# Mutating a helical minibinder against a Leuconostoc peptidase C39 protein

Our target was a peptidase C39 domain-containing protein from Leuconostoc, possibly a single domain of it. Its binding site combined a helix, several strands and loops, with both hydrophobic and charged side chains.

Target sequence: MRQQTFQYIAQADEMGCGVAALAMVISYHGACPPLATLRQMTATGPDGTTAYQLLTAAKTLHFDTVALQANQTLFTQPDLPLPMIAHMRQLTGDYHYVVIYGRTAHTLDIADPDPSVGQIRLGITAFARLWTGVALLFTPTSETAR

Starting binder: MTEEEVEELFKIARELLAELREAGIPRSIIRVMNRALEIFLFEDVENEELSYEELVRMIKEIVEEILEKYEREQ

Modelled complex:
Amino acid sequence: MRQQTFQYIAQADEMGCGVAALAMVISYHGACPPLATLRQMTATGPDGTTAYQLLTAAKTLHFDTVALQANQTLFTQPDLPLPMIAHMRQLTGDYHYVVIYGRTAHTLDIADPDPSVGQIRLGITAFARLWTGVALLFTPTSETAR
Amino acid sequence: MTEEEVEELFKIARELLAELREAGIPRSIIRVMNRALEIFLFEDVENEELSYEELVRMIKEIVEEILEKYEREQ
Repeated sequence: MRQQTFQYIAQADEMGCGVAALAMVISYHGACPPLATLRQMTATGPDGTTAYQLLTAAKTLHFDTVALQANQTLFTQPDLPLPMIAHMRQLTGDYHYVVIYGRTAHTLDIADPDPSVGQIRLGITAFARLWTGVALLFTPTSETAR
Repeated sequence: MTEEEVEELFKIARELLAELREAGIPRSIIRVMNRALEIFLFEDVENEELSYEELVRMIKEIVEEILEKYEREQ
């Protein structure tokens, strides 16, 4: 069995946060297409990437996906599949995607595709103040070997 | 500090950045301000020795310092 370790992947540009976040999730579970290919698969455009586009690309890469609207009690769930993607609203009002790849009882390990932020640890309450409540969850399908 | 006061601090920060964005401050500078305010709010909102009024003033000071640096470099 291969050891699974989380690898940080930075966005290529300001509009590529969703693509990079998805790449981090996919790479955790196995082989990931090149970032440029993944950008094409998500149909990322001048306004970034929608959650629907991310989930659709993940499904073609043999993931079961769940999109849900939650509050911070999500992070008390013992079987929360990580890494996951969280949809954020920055102080600027711009939307952004980050990856949650680890946690403790009180903190989250966050990989922000923006390389000026990178990997940080935040308290769950602090995280929740910028979180839209949208969580994107990913699990490989039993048919991923195909 | 109350949850309502924390929410108001985040709102003040958002409105200030929105105002500067509307005034034509470049996106690159707005992003620097956004990051500085995120660090401040995540680190200093839990500091029980700072009053709500002090935190509001510090939000404005952070933005003003970054803006002054940008204007000097024009």

Nothing was measured in a lab: every structure and every effect was computed.

The 74-residue binder faced the site with its first and second helices. At each step, a script mutated the working design, the best so far, and the variant was compared with it.

## p.Glu38Val

We begin with p.Glu38Val, which was predicted to be very harmful. Valine, in the second helix, still met the target's Leu91 and Leu130, but binder residues 17, 21 and 34 lost contacts with target Thr92. A short side chain branching beside the backbone may have seated the helix poorly. Glu38 stayed.

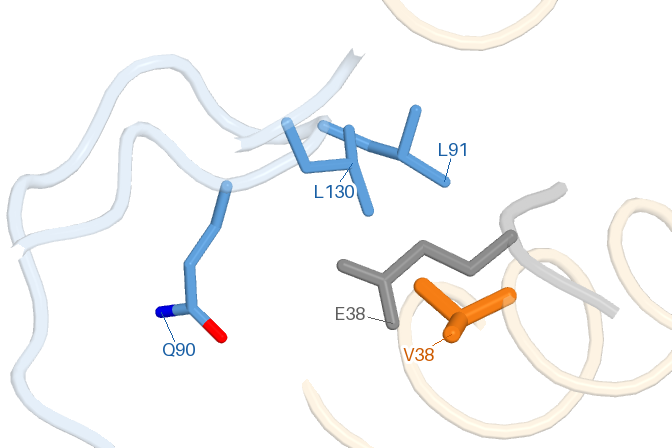
Binder p.Glu38Val beside target Gln90, Leu91 and Leu130, with the old side chain gray, the new one orange and target residues blue. In every panel, a dashed line is a polar contact in that particular model; the text counts only contacts that most of the models share.

## p.Phe42Leu

The mutation p.Phe42Leu was predicted to be helpful. Like phenylalanine, leucine rested against the target's hydrophobic patch of Leu122, Ala126 and Leu130. Its smaller size perhaps let the second helix settle: binder Arg35 gained a salt bridge to target Asp114, and binder Glu38 a hydrogen bond to the target's Leu91 backbone. Leu42 entered the working design.

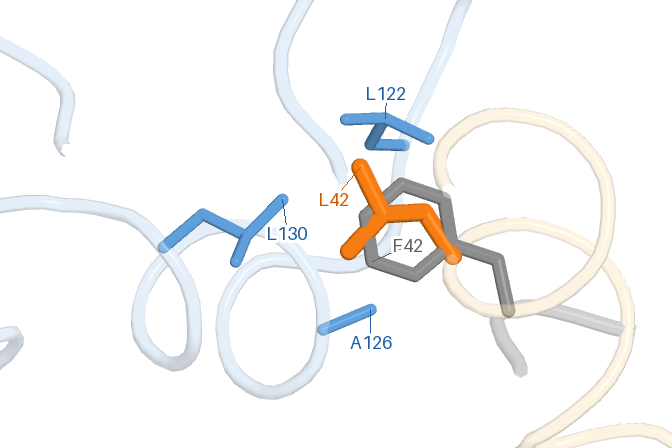
Binder p.Phe42Leu with target Leu122, Ala126 and Leu130.

## p.Arg21Ser + p.Leu42Ile

For p.Arg21Ser + p.Leu42Ile, the prediction was harmful. Binder Arg21, in the first helix, had grazed target Thr92, and serine made no lasting contact. Isoleucine only skimmed the patch that leucine had covered, suggesting that shape mattered, although the mutations could not be separated. Neither was kept.

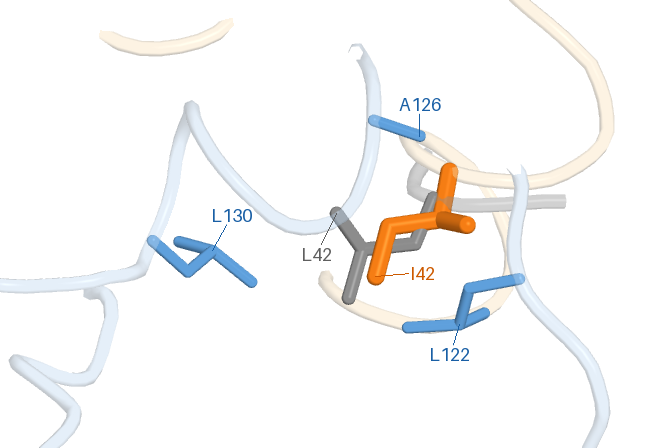
Binder p.Leu42Ile with target Leu122, Ala126 and Leu130.

## p.Val6Gln + p.Asn34His

Together, p.Val6Gln + p.Asn34His were predicted to be severely harmful, with no reliable binding arrangement. Binder Val6 had leaned on target Arg129, while binder Asn34 had hydrogen-bonded to the target backbone at Leu91 and Thr92. A histidine ring may have been too bulky there, or glutamine too polar at position 6. Both were dropped.

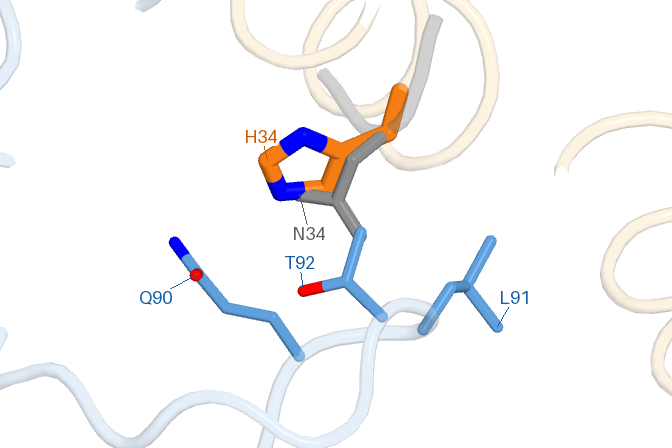
Binder p.Asn34His near target Gln90, Leu91 and Thr92.

## p.Asn34Val + p.Glu38Val

The pair p.Asn34Val + p.Glu38Val was predicted to be very harmful, and the binder could not be placed with confidence. Both original side chains had hydrogen-bonded to the backbone of the target's Leu91 loop, which valine's side chain cannot do. Val38 had already fared badly alone, so Val34's share was unknown. We kept neither.

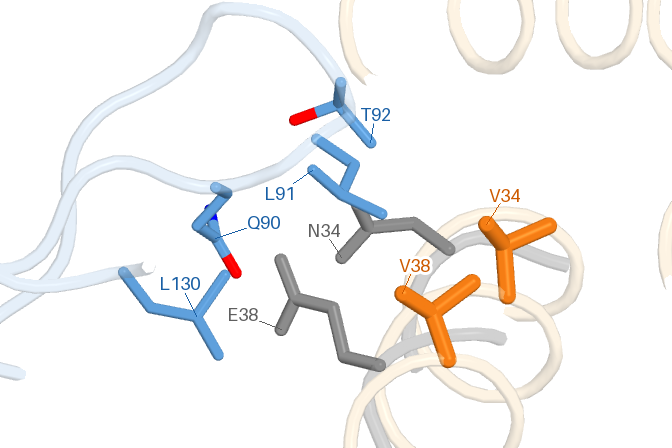
Binder p.Asn34Val + p.Glu38Val near target Gln90, Leu91, Thr92 and Leu130.

## p.Arg35Gln + p.Leu42His

Next came p.Arg35Gln + p.Leu42His, predicted to be strongly harmful and leaving the binder's position uncertain. Binder Arg35 had paired with target Asp114 and lain against target Val117. Glutamine removed that charge, while histidine brought a polar ring in place of the leucine facing the hydrophobic patch. Either could have been responsible, and both were discarded.

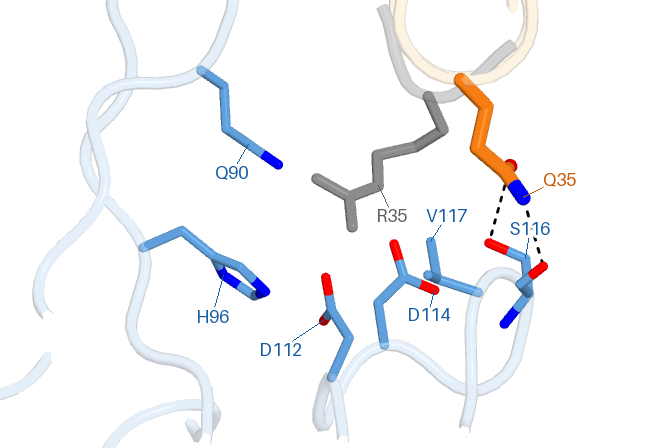
Binder p.Arg35Gln near target Gln90, His96, Asp112, Asp114 and Val117.

## p.Arg14Tyr + p.Arg35Lys

With p.Arg14Tyr + p.Arg35Lys, the predicted effect was very harmful. Tyrosine removed a like-charge encounter with target Arg89 but traded the target's Leu91 for Thr92. Lysine exchanged the salt bridge to target Asp114 for one to Asp112 and hydrogen-bonded to Gln90 and His96. These reasonable-looking contacts did not explain so large a decline. The arginines stayed.

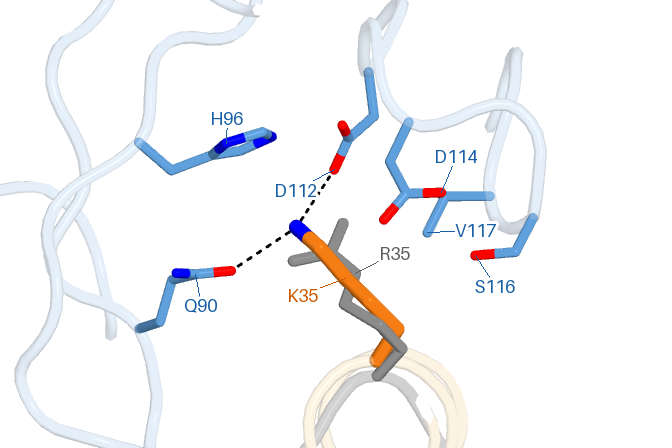
Binder p.Arg35Lys near target Gln90, His96, Asp112, Asp114 and Val117.

## p.Leu20Met + p.Asn34Asp

The combination p.Leu20Met + p.Asn34Asp was predicted to be helpful. Binder position 20 had no stable target contact before or after. Aspartate preserved asparagine's hydrogen bonds to the target backbone at Leu91 and Thr92. A carboxylate can be a stronger acceptor for backbone amides, but neither mutation was tested alone. Both joined the working design.

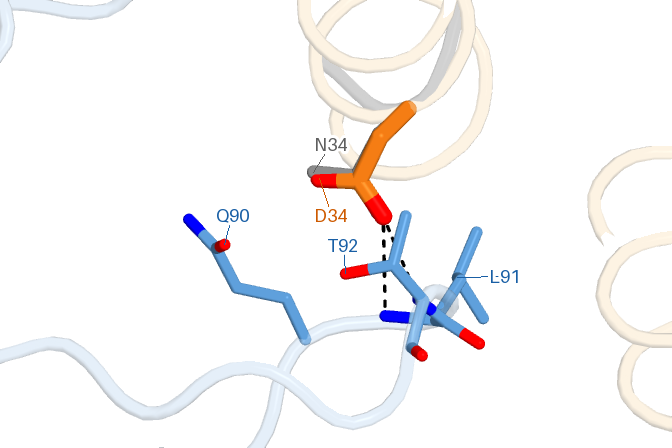
Binder p.Asn34Asp with target Gln90, Leu91 and Thr92.

## p.Arg14Met + p.Leu37Asn

When p.Arg14Met + p.Leu37Asn were introduced, they were predicted to be severely harmful, and no convincing complex emerged. Binder Arg14 had rested on target Leu91, which binder Leu37 only brushed. Polar asparagine may have disturbed the binder's own packing, or methionine may have substituted poorly for arginine. Neither was retained.

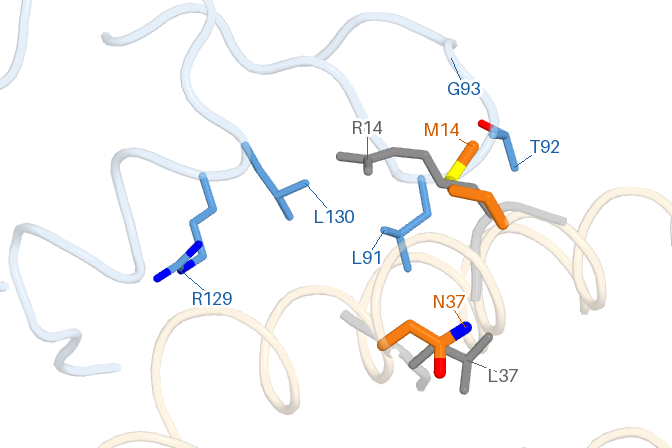
Binder p.Arg14Met + p.Leu37Asn, laid onto the earlier design's pose, near target Leu91, Thr92, Arg129 and Leu130.

## p.Glu3Met + p.Leu42Ile

Combining p.Glu3Met + p.Leu42Ile was predicted to be very harmful. Near the start of the first helix, methionine gave up binder Glu3's salt bridge to target Arg129. Isoleucine met the target's Leu122 and Ala126 but missed Leu130, again covering the patch less fully than leucine. Both losses plausibly contributed, and the working design stood.

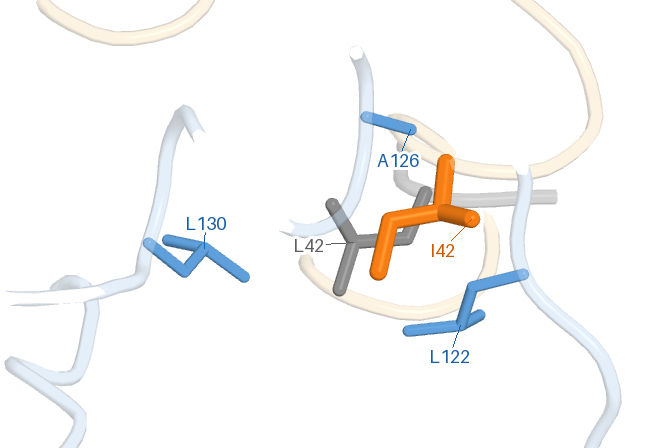
Binder p.Leu42Ile with target Leu122, Ala126 and Leu130.

## p.Arg21Glu + p.Leu37Glu

The prediction for p.Arg21Glu + p.Leu37Glu was strongly harmful, with no dependable placement of the binder. The original residues had only grazed the target's Thr92 and Leu91, so lost contacts explained little. Added negative charge may have been unwelcome at a site with several acidic residues, or Glu37 may have unsettled the binder's helices. Both were set aside.

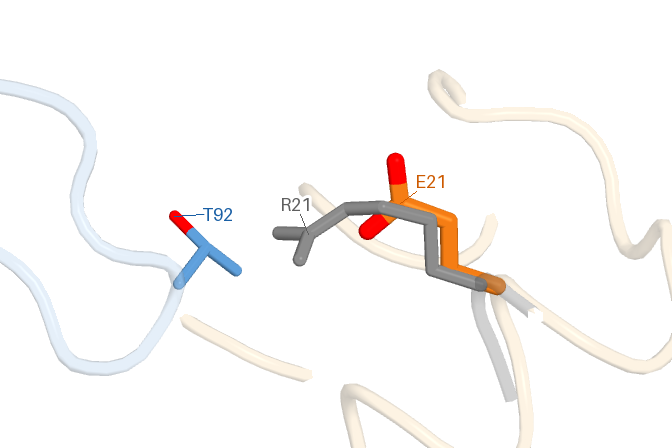
Binder p.Arg21Glu near target Thr92.

## p.Asp34Asn + p.Leu42Phe

Restoring two starting residues, p.Asp34Asn + p.Leu42Phe, was predicted to be very harmful. Asparagine still bonded to the target's loop backbone, and phenylalanine still covered the hydrophobic patch. The contacts therefore gave no explanation, though the result agreed with the earlier preference for leucine. Asp34 and Leu42 remained.

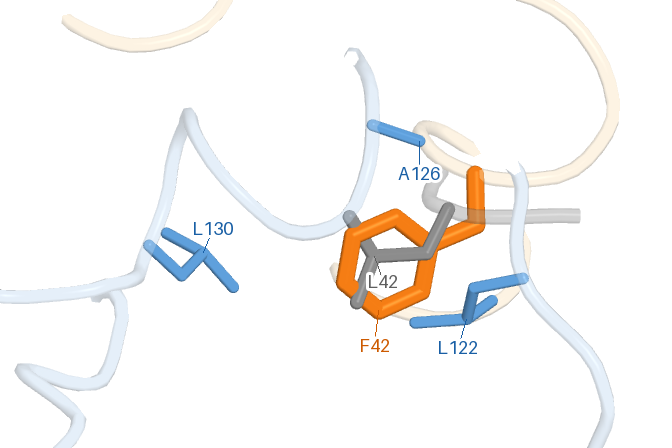
Binder p.Leu42Phe with target Leu122, Ala126 and Leu130.

## p.Arg35Ala + p.Glu38Met

As a pair, p.Arg35Ala + p.Glu38Met were predicted to be severely harmful. Binder Arg35 had by now formed salt bridges to target Asp112 and Asp114 and a hydrogen bond to His96, all lost with alanine. Methionine left the target's Gln90 and Leu91, lying instead against Val117 and Leu130. Losing the arginine's charge was a plausible cause, though unproven. The pair was dropped.

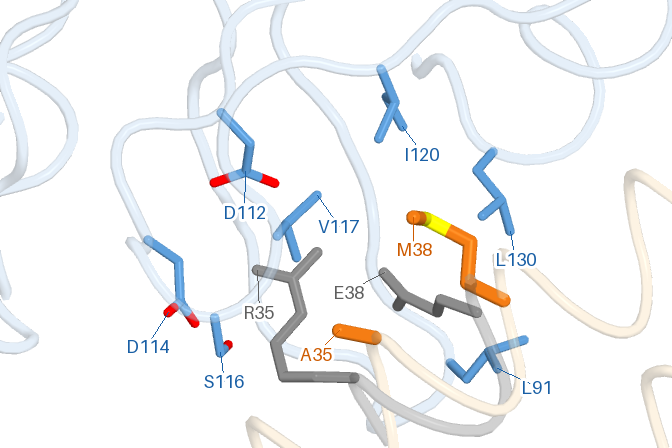
Binder p.Arg35Ala + p.Glu38Met near target Leu91, Asp112, Asp114, Val117 and Leu130.

## p.Leu17Thr

On its own, p.Leu17Thr was predicted to be very harmful, and the modelled complex became unreliable. Binder Leu17 had reached from the first helix to target Leu91. Threonine is shorter, more polar and less suited to helices, so it probably could not supply that hydrophobic support. Leu17 stayed.

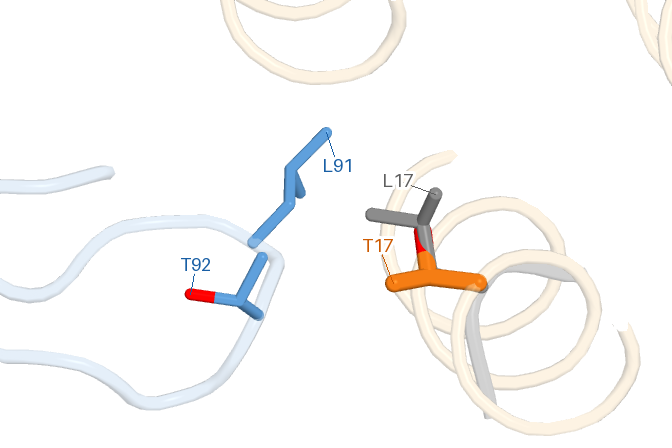
Binder p.Leu17Thr near target Leu91 and Thr92.

## p.Glu38Ile

Then p.Glu38Ile was predicted to be strongly harmful. Isoleucine kept glutamate's neighbours, the target's Gln90, Leu91 and Leu130, but lost the hydrogen bond to the Leu91 backbone. Like valine, it branches at the beta carbon, suggesting that this shape fitted poorly. It was not adopted.

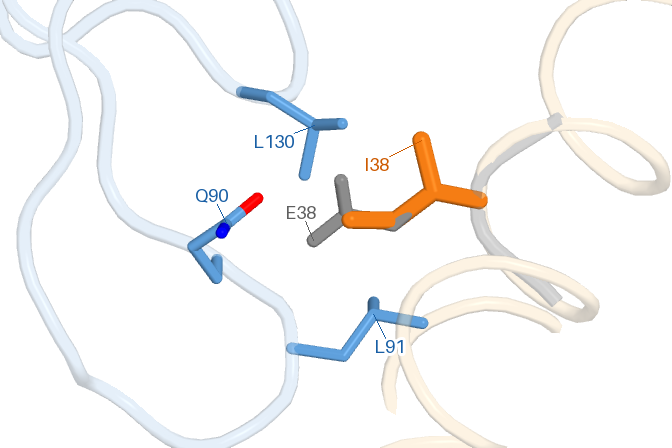
Binder p.Glu38Ile with target Gln90, Leu91 and Leu130.

## p.Arg27Tyr + p.Ile39Ala

The second-helix pair p.Arg27Tyr + p.Ile39Ala was predicted to be harmless, with little change either way. Tyrosine replaced a salt bridge to target Glu14 with a hydrogen bond to target Asp94, and alanine gave up isoleucine's contact with target Val117. Those contacts seemed replaceable or dispensable. Without a gain, the working design was unchanged.

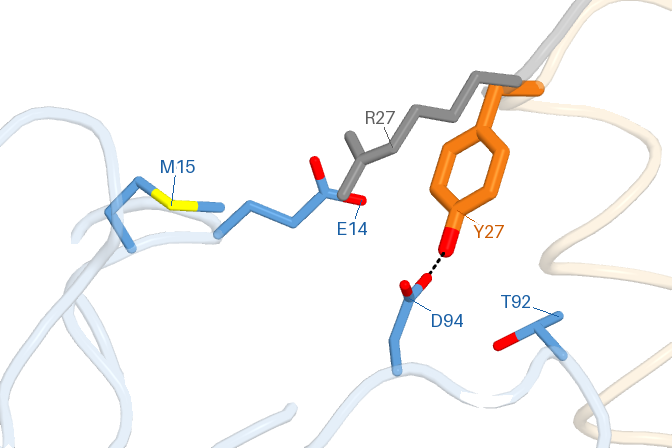
Binder p.Arg27Tyr near target Glu14, Met15, Thr92 and Asp94.

## p.Arg31Lys + p.Leu37Ile

For p.Arg31Lys + p.Leu37Ile, the predicted effect was harmless, essentially a tie. Lysine kept the salt bridge to target Glu14, adding one to Asp94 and a hydrogen bond to Gln90. Isoleucine sat more firmly against target Leu91. Conserving charge and hydrophobicity apparently sufficed, but extra contacts brought no advantage, and neither was carried forward.

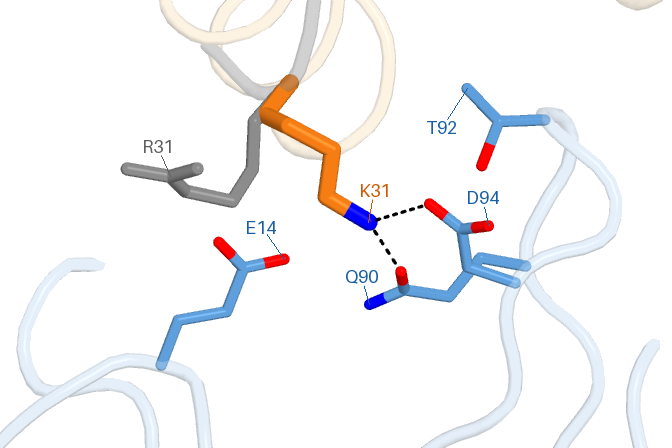
Binder p.Arg31Lys near target Glu14, Gln90, Thr92 and Asp94.

## p.Glu7Leu + p.Leu42Ser

The mutations p.Glu7Leu + p.Leu42Ser were predicted to be very harmful. Binder Glu7 had only skimmed target Arg129, and leucine found no steady partner. Serine retained target Leu122 but lost Ala126 and Leu130. Leaving that hydrophobic patch poorly covered seemed the likelier cause. Both were discarded.

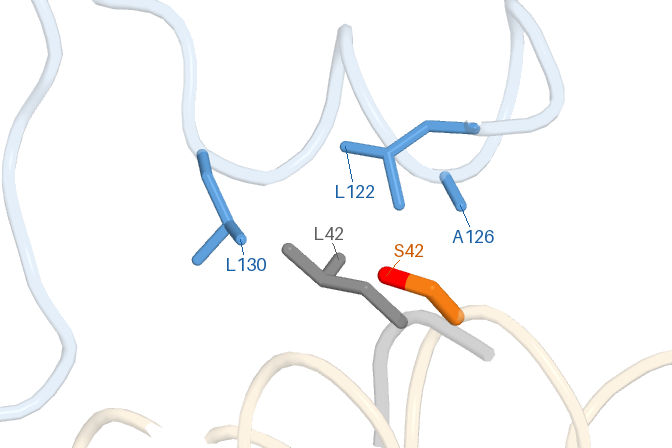
Binder p.Leu42Ser with target Leu122, Ala126 and Leu130.

## p.Glu38Met + p.Glu43Gln

Made together, p.Glu38Met + p.Glu43Gln were predicted to be helpful. Flexible, unbranched methionine gave up glutamate's backbone hydrogen bond and lay against the target's Val117 and Leu130. Binder Glu43 had hardly reached the target, whereas glutamine hydrogen-bonded to its Arg121 backbone and rested on Leu122. Binder Arg35 lost its bridge to target Asp114 but kept the one to Asp112. Methionine had made the same contacts beside Ala35, which cast suspicion on that alanine, although Gln43 also differed. Both mutations were kept, with the credit unresolved.

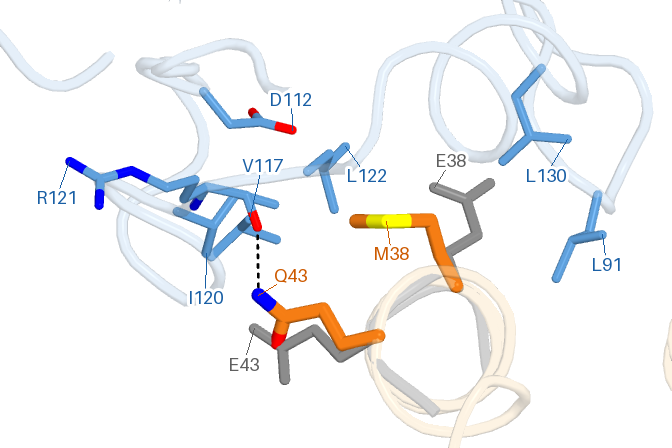
Binder p.Glu38Met + p.Glu43Gln near target Leu91, Val117, Arg121, Leu122 and Leu130.

## The resulting design

The best design carried p.Leu20Met + p.Asn34Asp + p.Glu38Met + p.Phe42Leu + p.Glu43Gln. It was predicted to be far better than the start, with a confidently modelled interface.

Final binder: MTEEEVEELFKIARELLAEMREAGIPRSIIRVMDRALMIFLLQDVENEELSYEELVRMIKEIVEEILEKYEREQ

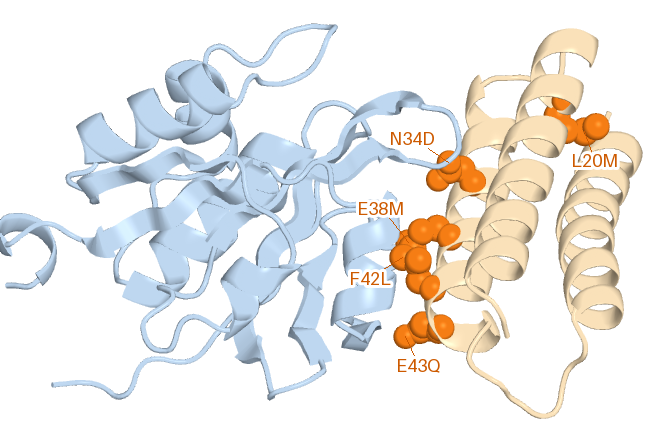
The whole final complex, with the target pale blue, the binder pale orange and side chains that differ from the start as orange spheres.

## What this target wanted

The predictions favored hydrophobic contacts of the right shape. Binder position 42 did best as leucine against the target's Leu122, Ala126 and Leu130, and position 17 preferred leucine to threonine against target Leu91. Binder Phe10, never mutated, spanned the target's Leu91, Arg129 and Leu130. Position 38 suited glutamate or, alongside Gln43, methionine.

Around these contacts, the predictions favored a small hydrogen-bond acceptor at binder position 34 for the target's Leu91 and Thr92 backbone, with aspartate in the best design. They also favored arginine at 35 facing target Asp112 and Asp114, and retaining binder Glu3 and Val6 at target Arg129 and binder Arg14 at target Leu91. All of this rested on paired mutations. Binder positions 27, 31 and 39 appeared more tolerant.

The clearest things to avoid were valine or isoleucine at binder position 38, threonine at 17 and phenylalanine at 42. With less certainty, the predictions also disfavored isoleucine or polar residues at 42, polar residues at 37, histidine or valine at 34, and loss of the positive charge at 35.